The target is a HicB family protein from Cyanophyceae.

Target sequence: MLTYKGYTGNIEIDLDTGILFGRVLDIKDVITFQGQTVEEARQEFYNSIDDYLEFCEELGETPEQPLADQLTFQKTP

Starting nanobody, numbered sequentially along the chain: QVQLVESGGGLVQTGGSLRLSCAASGRTSSIQVMGWFRQAPGKEREFVSSIRLFNDDTFYANSVKGRFTISRDNAKNTVYLQMNSLKAEDTAVYYCAALSFYRGEDVDEERYRYWGQGTQVTVSS

The two are predicted to dock like this:
Amino acid sequence: MLTYKGYTGNIEIDLDTGILFGRVLDIKDVITFQGQTVEEARQEFYNSIDDYLEFCEELGETPEQPLADQLTFQKTP
Amino acid sequence: QVQLVESGGGLVQTGGSLRLSCAASGRTSSIQVMGWFRQAPGKEREFVSSIRLFNDDTFYANSVKGRFTISRDNAKNTVYLQMNSLKAEDTAVYYCAALSFYRGEDVDEERYRYWGQGTQVTVSS
């Protein structure tokens, strides 16, 4: 489980190619990344989050926050 | 940084075909969607077609459905637009564009961060 700037990501392995790929979790926006090594995939995860945050700022939009963090602070009965 | 380069435009007769190519370079692993837009002189740029690289779903504007086909070549980071049964109204500059994250809005050009310089398609009778 990858973490960066409050986002989390998974990594899966394509057994035929050996490519590591993953997605940022718990948001509706689709952000994916891949690499041939764990270090490369982690760096691409960081890069994808930074690109997302940068472009949201350019558009004047608020980046989506992970739902799991928001659910953790919701009221209890 | 992603760079997009279109090719394959040209002059063709009504009823003819062309195949456009868009080659992506740079940090291409972050691209979620590649698509085509077009702009005729004096008109607004409009969505033509897109392919979602994370699941290979394709989308088309109603005006091109059944005539245009979008596809990709994984080995070359290249997307193609096969344009058949061309009409005079298809005359435009065709732009390749790419999204770095996807929010369910293939047709919204402001979501596309990266753009090619365009390739001219001219359909004459």

All structures and binding outcomes described here are computational predictions, and none has been tested by experiment.

The first design makes two edits to the nanobody, Ser29His in CDR1 and Tyr112Asn in CDR3. Ser29 rests against target Gln34, while Tyr112 only grazes target Phe55. The modelled interaction gets much weaker, so the starting nanobody remains the reference, the best design so far. No reliable binding pose emerges, and the loss cannot be assigned to either edit alone.

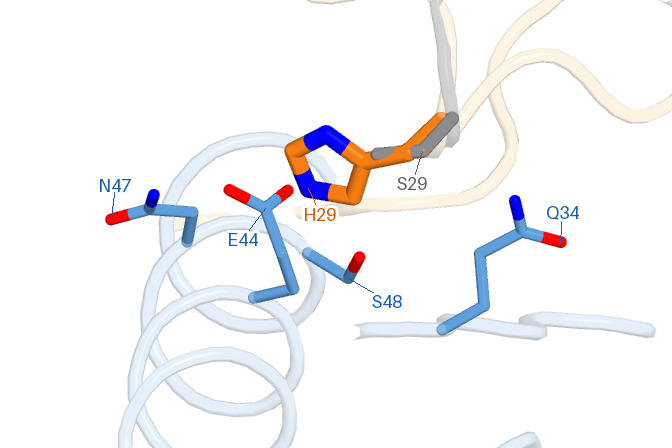
Ser29His is overlaid on the reference pose near target Gln34 and Glu44, with the old side chain in gray, the new one in orange and target residues in blue. In every panel, a dashed line is a polar contact in that particular model; the description keeps to bonds found in a majority of the models.

Arg113Asp and Tyr114Asn change neighboring CDR3 residues. Arg113 lies against target Phe55, forms salt bridges with Glu54 and Glu58, and hydrogen-bonds to the backbone of Asp51, a residue that Tyr114 brushes. Predicted binding weakens, and the pair is dropped. The nanobody cannot be placed with confidence. An aspartate facing this acidic helix would probably be repelled, although losing the tyrosine may also matter.

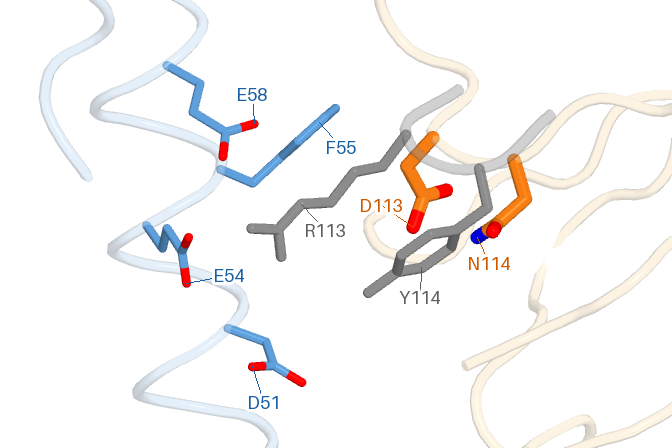
Arg113Asp and Tyr114Asn are shown with target Asp51, Glu54, Phe55 and Glu58.

Ser100Thr adds a methyl group to a CDR3 residue that scarcely reaches target Phe55. The modelled interaction is essentially unchanged, and the reference keeps its serine. Threonine makes only a glancing contact with target Val30, while binder Phe101 gains contact with target Ile31. A small polar side chain seems to contribute little here.

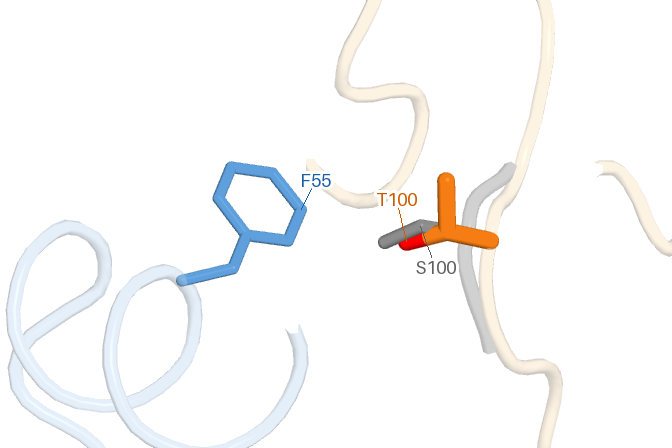
Ser100Thr is shown beside target Phe55.

Ser100Ile replaces the same serine, at the edge of target Phe55, with a branched hydrocarbon. The modelled interaction gets stronger, and this design becomes the reference. Ile100 packs against target Asp51 and Phe55, and covering this part of the helix with a nonpolar group is the likely benefit. Elsewhere, binder Ser29 meets target Glu44, Phe101 meets target Ile31, and Arg113 forms a salt bridge with target Asp51. In exchange, binder Phe54 leaves target Val30, and Arg103 loses its links to target Tyr52 and Glu61.

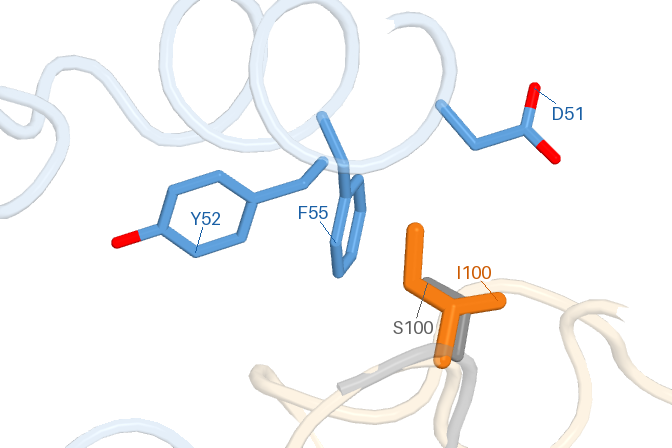
Ser100Ile is shown with target Asp51, Tyr52 and Phe55.

Tyr112Arg puts a positive charge in place of the ring that lightly touches target Phe55. The result is a much weaker modelled interaction, and Tyr112 stays. No dependable pose is found. The tyrosine's slight contact does not explain so large a loss; it may instead help hold CDR3 in shape.

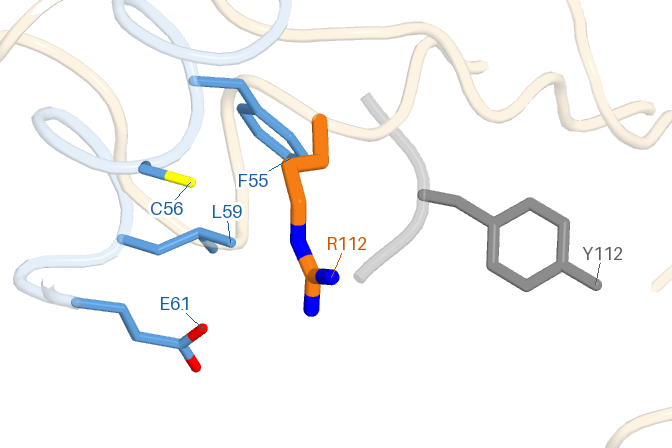
Tyr112Arg is overlaid on the reference pose near target Phe55, Cys56, Leu59 and Glu61.

In the reference, binder Arg113 lies on target Phe55 and pairs with Asp51, Glu54 and Glu58. With Arg113Pro, the modelled interaction weakens, and the edit is set aside. Proline still touches Phe55 but forms no salt bridges. Binder Ser29 shifts from target Glu44 to Gln34, and binder Gln32 and Phe54 pick up target Val30. The missing positive charge is a likely cause, perhaps together with proline's constraint on the backbone.

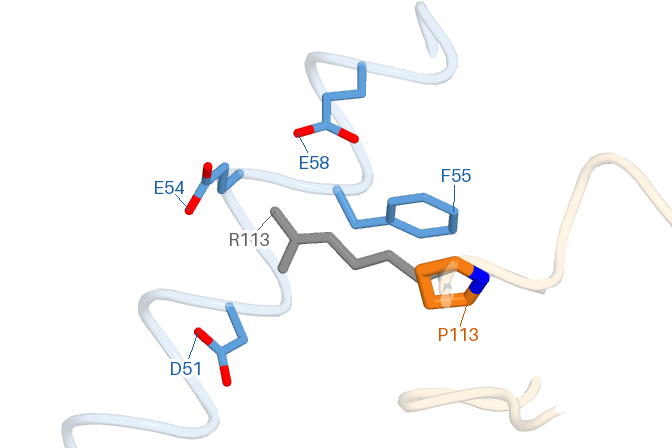
Arg113Pro is shown with target Asp51, Glu54, Phe55 and Glu58.

Tyr102Val shrinks a CDR3 residue that both packs against target Val30 and shares a backbone hydrogen bond with it. Predicted binding strengthens, giving a new reference that carries Ile100 and Val102. Valine preserves both interactions. Binder Phe54 returns to target Val30 and Arg103 to target Glu61, though binder Arg27 loses its salt bridge with target Asp51. A compact nonpolar side chain may let the surrounding loops settle more closely.

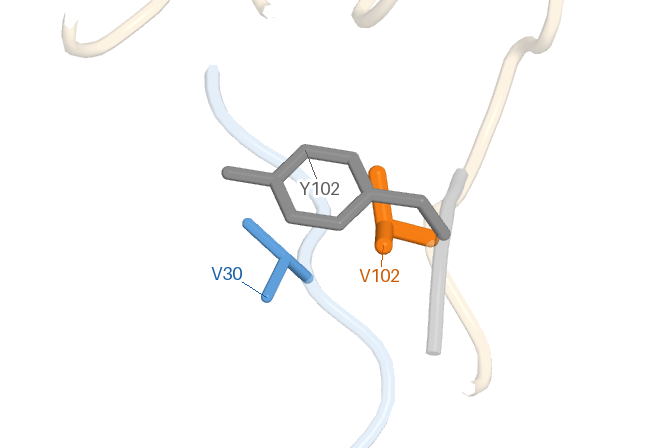
Tyr102Val is shown beside target Val30.

The next design combines Ser29Arg with Val102Phe. Ser29 now touches and hydrogen-bonds to target Glu44, and Val102 sits against target Val30. The modelled interaction becomes far weaker, so neither edit is kept. Arg29 lies against target Gln34 and pairs with Glu40, while Phe102 retains the Val30 contacts. Target Asp51 regains binder Arg27 but loses a hydrogen bond from binder Ser30. Either the rearranged CDR1 or the return of a bulky ring at 102 could be responsible.

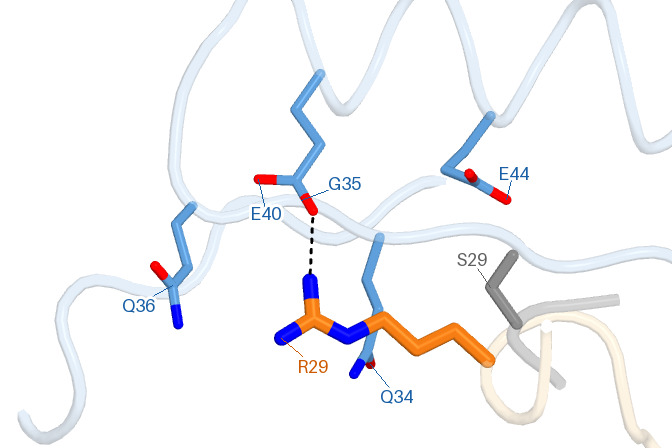
Ser29Arg is shown with target Gln34, Glu40 and Glu44.

Val102Glu introduces a carboxylate where valine meets target Val30. This sharply weakens the modelled interaction, and the reference stands. The backbone hydrogen bond and packing at 102 survive, but binder Phe54 loses target Val30 and Thr32, and Phe101 loses target Ile31. A negative charge is probably costly to bury beside Val30, particularly with target Asp29 next door.

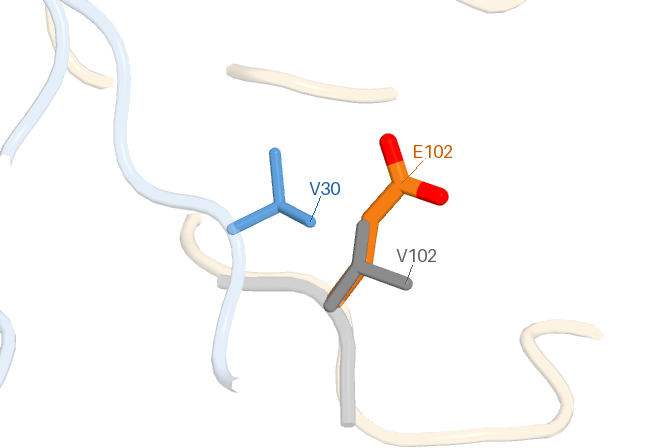
Val102Glu is shown beside target Val30.

Ile100Val trims one carbon from the side chain resting on target Asp51 and Phe55. Predicted binding holds about steady, and Ile100 is retained. Valine reaches the same residues, and binder Tyr114 adds a hydrogen bond to Asp51. Since the similarly shaped threonine does no better than serine, nonpolar character appears to matter more than branching alone.

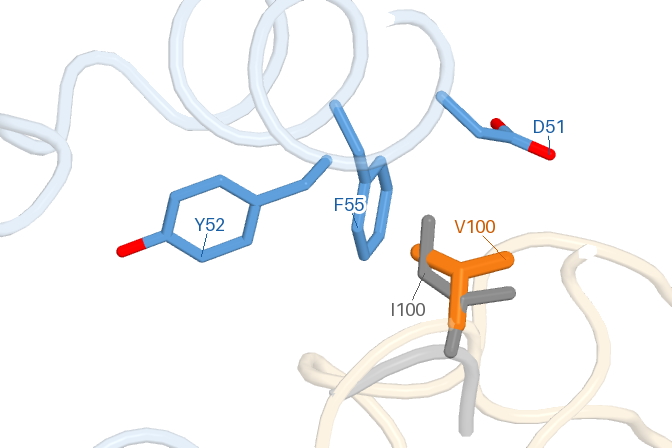
Ile100Val is shown with target Asp51, Tyr52 and Phe55.

Tyr112Ser and Arg113Ser shorten two side chains together. The tyrosine skims target Phe55, while the arginine lies against it and engages target Asp51, Glu54 and Glu58. A much weaker modelled interaction follows, and both edits are discarded. There is no trustworthy pose to inspect. The result fits the earlier losses at each position, without showing how much each edit costs.

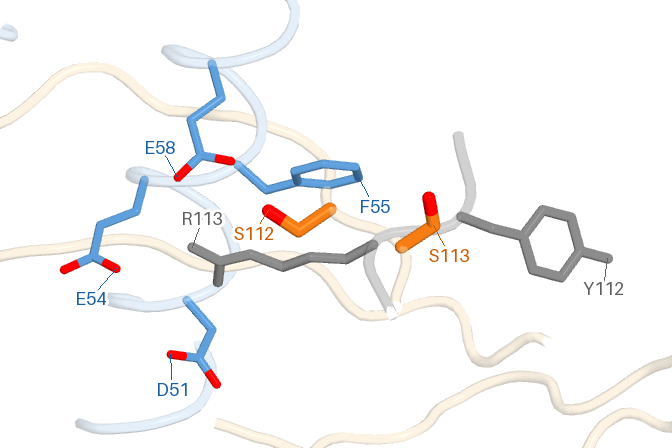
Tyr112Ser and Arg113Ser are overlaid on the reference pose near target Asp51, Glu54, Phe55 and Glu58.

Phe101Arg and Arg103Lys flank binder Val102. Phe101 nestles among target Asp29, Ile31, Tyr52 and Cys56, and Arg103 forms salt bridges with target Asp29 and Glu61. The modelled interaction gets far weaker, leaving the reference as it is. Arg101 takes over those salt bridges but loses Cys56, Lys103 merely touches Asp29, and binder Tyr114 gains a hydrogen bond to target Asp51. Relocated charge pairs probably cannot replace an aromatic ring in a largely nonpolar site, though the two edits are not tested separately.

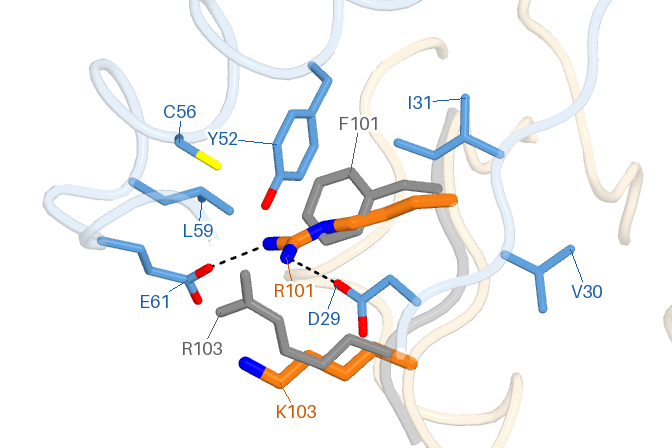
Phe101Arg and Arg103Lys are shown with target Asp29, Ile31, Tyr52, Cys56 and Glu61.

Ile100Pro places a cyclic residue where isoleucine covers target Asp51 and Phe55. Binding is predicted to weaken, so isoleucine stays. Proline keeps Phe55 but loses Asp51, while binder Arg113 gains packing against target Glu54. Shorter reach and a restricted backbone may both spoil the fit.

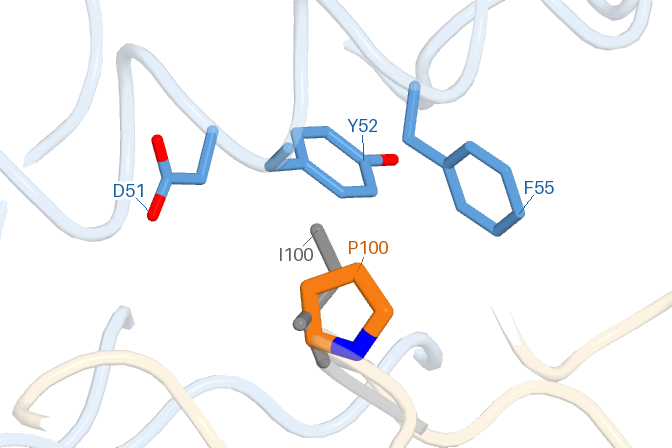
Ile100Pro is shown with target Asp51, Tyr52 and Phe55.

Ile100Met offers the same target pair, Asp51 and Phe55, a longer, unbranched chain. The modelled interaction is weaker, and the edit is not adopted. Methionine loses Phe55 and hardly reaches Asp51, which pairs with binder Arg27 again. Hydrophobicity alone thus seems insufficient, with the compact, branched shapes of isoleucine and valine fitting better.

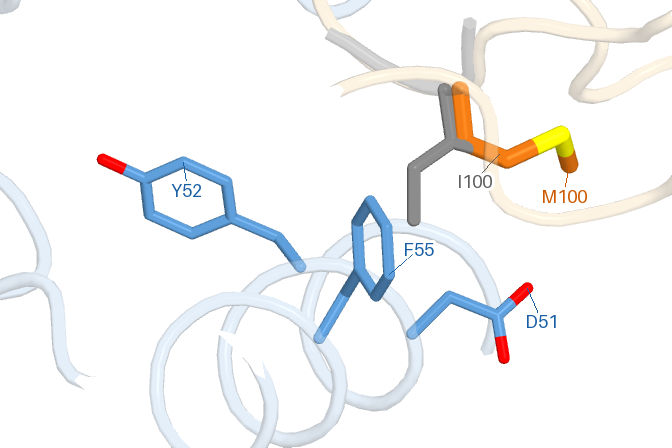
Ile100Met is shown with target Asp51, Tyr52 and Phe55.

Val102Ala reduces the side chain against target Val30 to a methyl group. The modelled interaction loses strength, and valine is kept. Alanine maintains the backbone hydrogen bond and still touches Val30, while target Asp51 trades its hydrogen bond with binder Ser30 for a salt bridge with Arg27. The local contacts do not explain the loss, but alanine presumably buries less nonpolar surface.

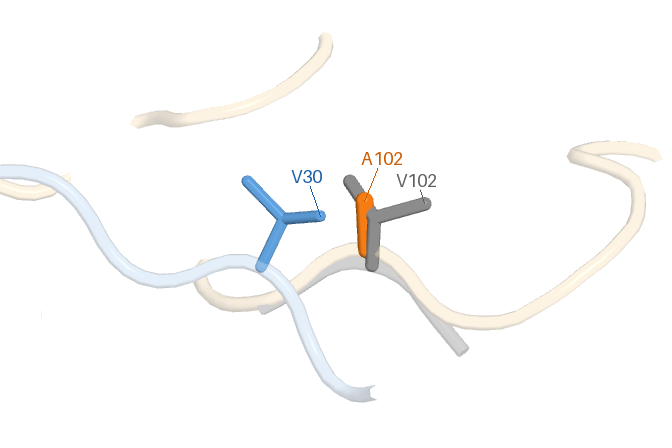
Val102Ala is shown beside target Val30.

Arg27Ile removes a CDR1 charge that, in the current reference, only brushes target Asn47. There is no appreciable change in predicted binding, and the reference keeps Arg27. Isoleucine finds no consistent partner, and binder Tyr114 gains a hydrogen bond to target Asp51. Position 27 appears to contribute little in this setting.

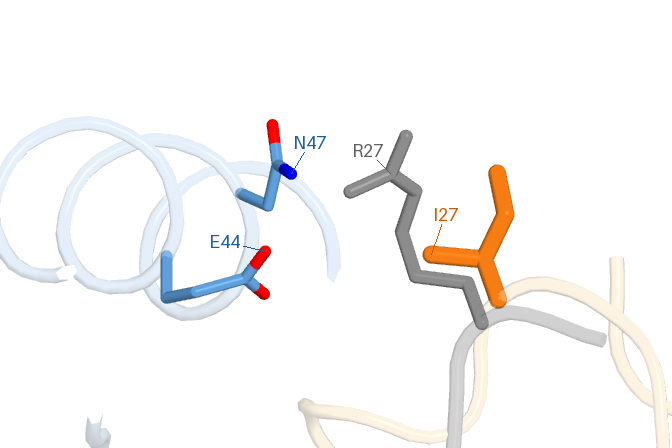
Arg27Ile is shown with target Glu44 and Asn47.

Ser30Gly and Arg113Lys edit CDR1 and CDR3 together. Ser30 touches target Ser48 and hydrogen-bonds to Asp51, while Arg113 spans target Asp51, Glu54, Phe55 and Glu58. The modelled interaction gets stronger, and both edits enter the reference. Gly30 only skims target Thr32 and Ser48, and Lys113 keeps just the Phe55 packing and the Glu58 salt bridge. These reduced contacts do not account for the gain. Glycine may let CDR1 settle differently while lysine preserves the useful charge, but neither edit can be credited alone.

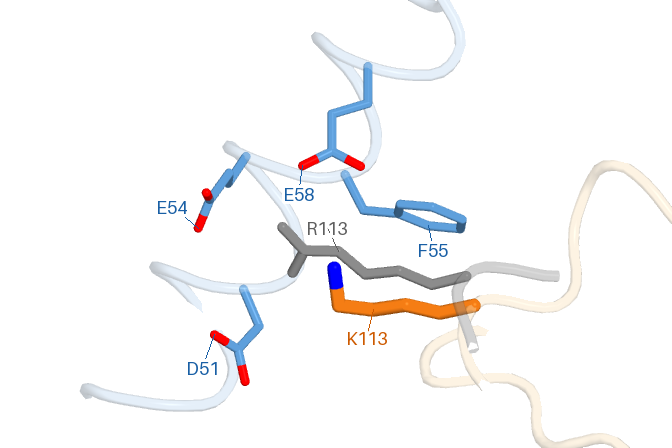
Arg113Lys is shown with target Asp51, Glu54, Phe55 and Glu58.

This design is the best overall, with a much stronger modelled interaction than the starting nanobody and a confidently predicted interface. It carries Ser30Gly, Ser100Ile, Tyr102Val and Arg113Lys.

Final sequence: QVQLVESGGGLVQTGGSLRLSCAASGRTSGIQVMGWFRQAPGKEREFVSSIRLFNDDTFYANSVKGRFTISRDNAKNTVYLQMNSLKAEDTAVYYCAALIFVRGEDVDEERYKYWGQGTQVTVSS

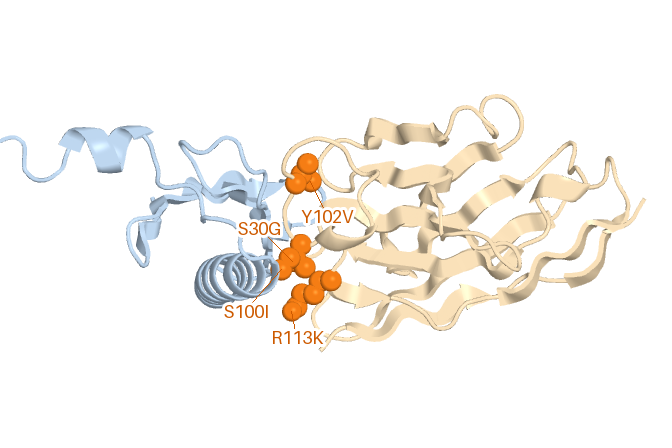
The final complex is shown with the target in pale blue, the binder in pale orange and the side chains that differ from the start as orange spheres.

Against this target, the predictions favor a closely fitted nonpolar stretch of CDR3 bordered by positive charges. Binder position 100 does best with isoleucine or valine against target Asp51 and Phe55. Phe101 supplies an aromatic ring among target Ile31, Tyr52, Phe55 and Cys56, and position 102 favors valine, its backbone bonded to target Val30. Around this center, Arg103 pairs with target Asp29 and Glu61, Arg111 with target Glu61, and a lysine or arginine at 113 with target Glu58. Support comes from binder Ser29 on target Glu44 and from binder Gln32 and Phe54 around target Thr32, while glycine at binder position 30 is favored in combination with Lys113.

The predictions argue against proline or methionine at 100, and against a bulky ring, alanine or especially glutamate at 102. They also disfavor designs that give up Phe101 together with Arg103, remove the positive charge at 113, or replace Tyr112, which appears to matter despite making so little contact with the target.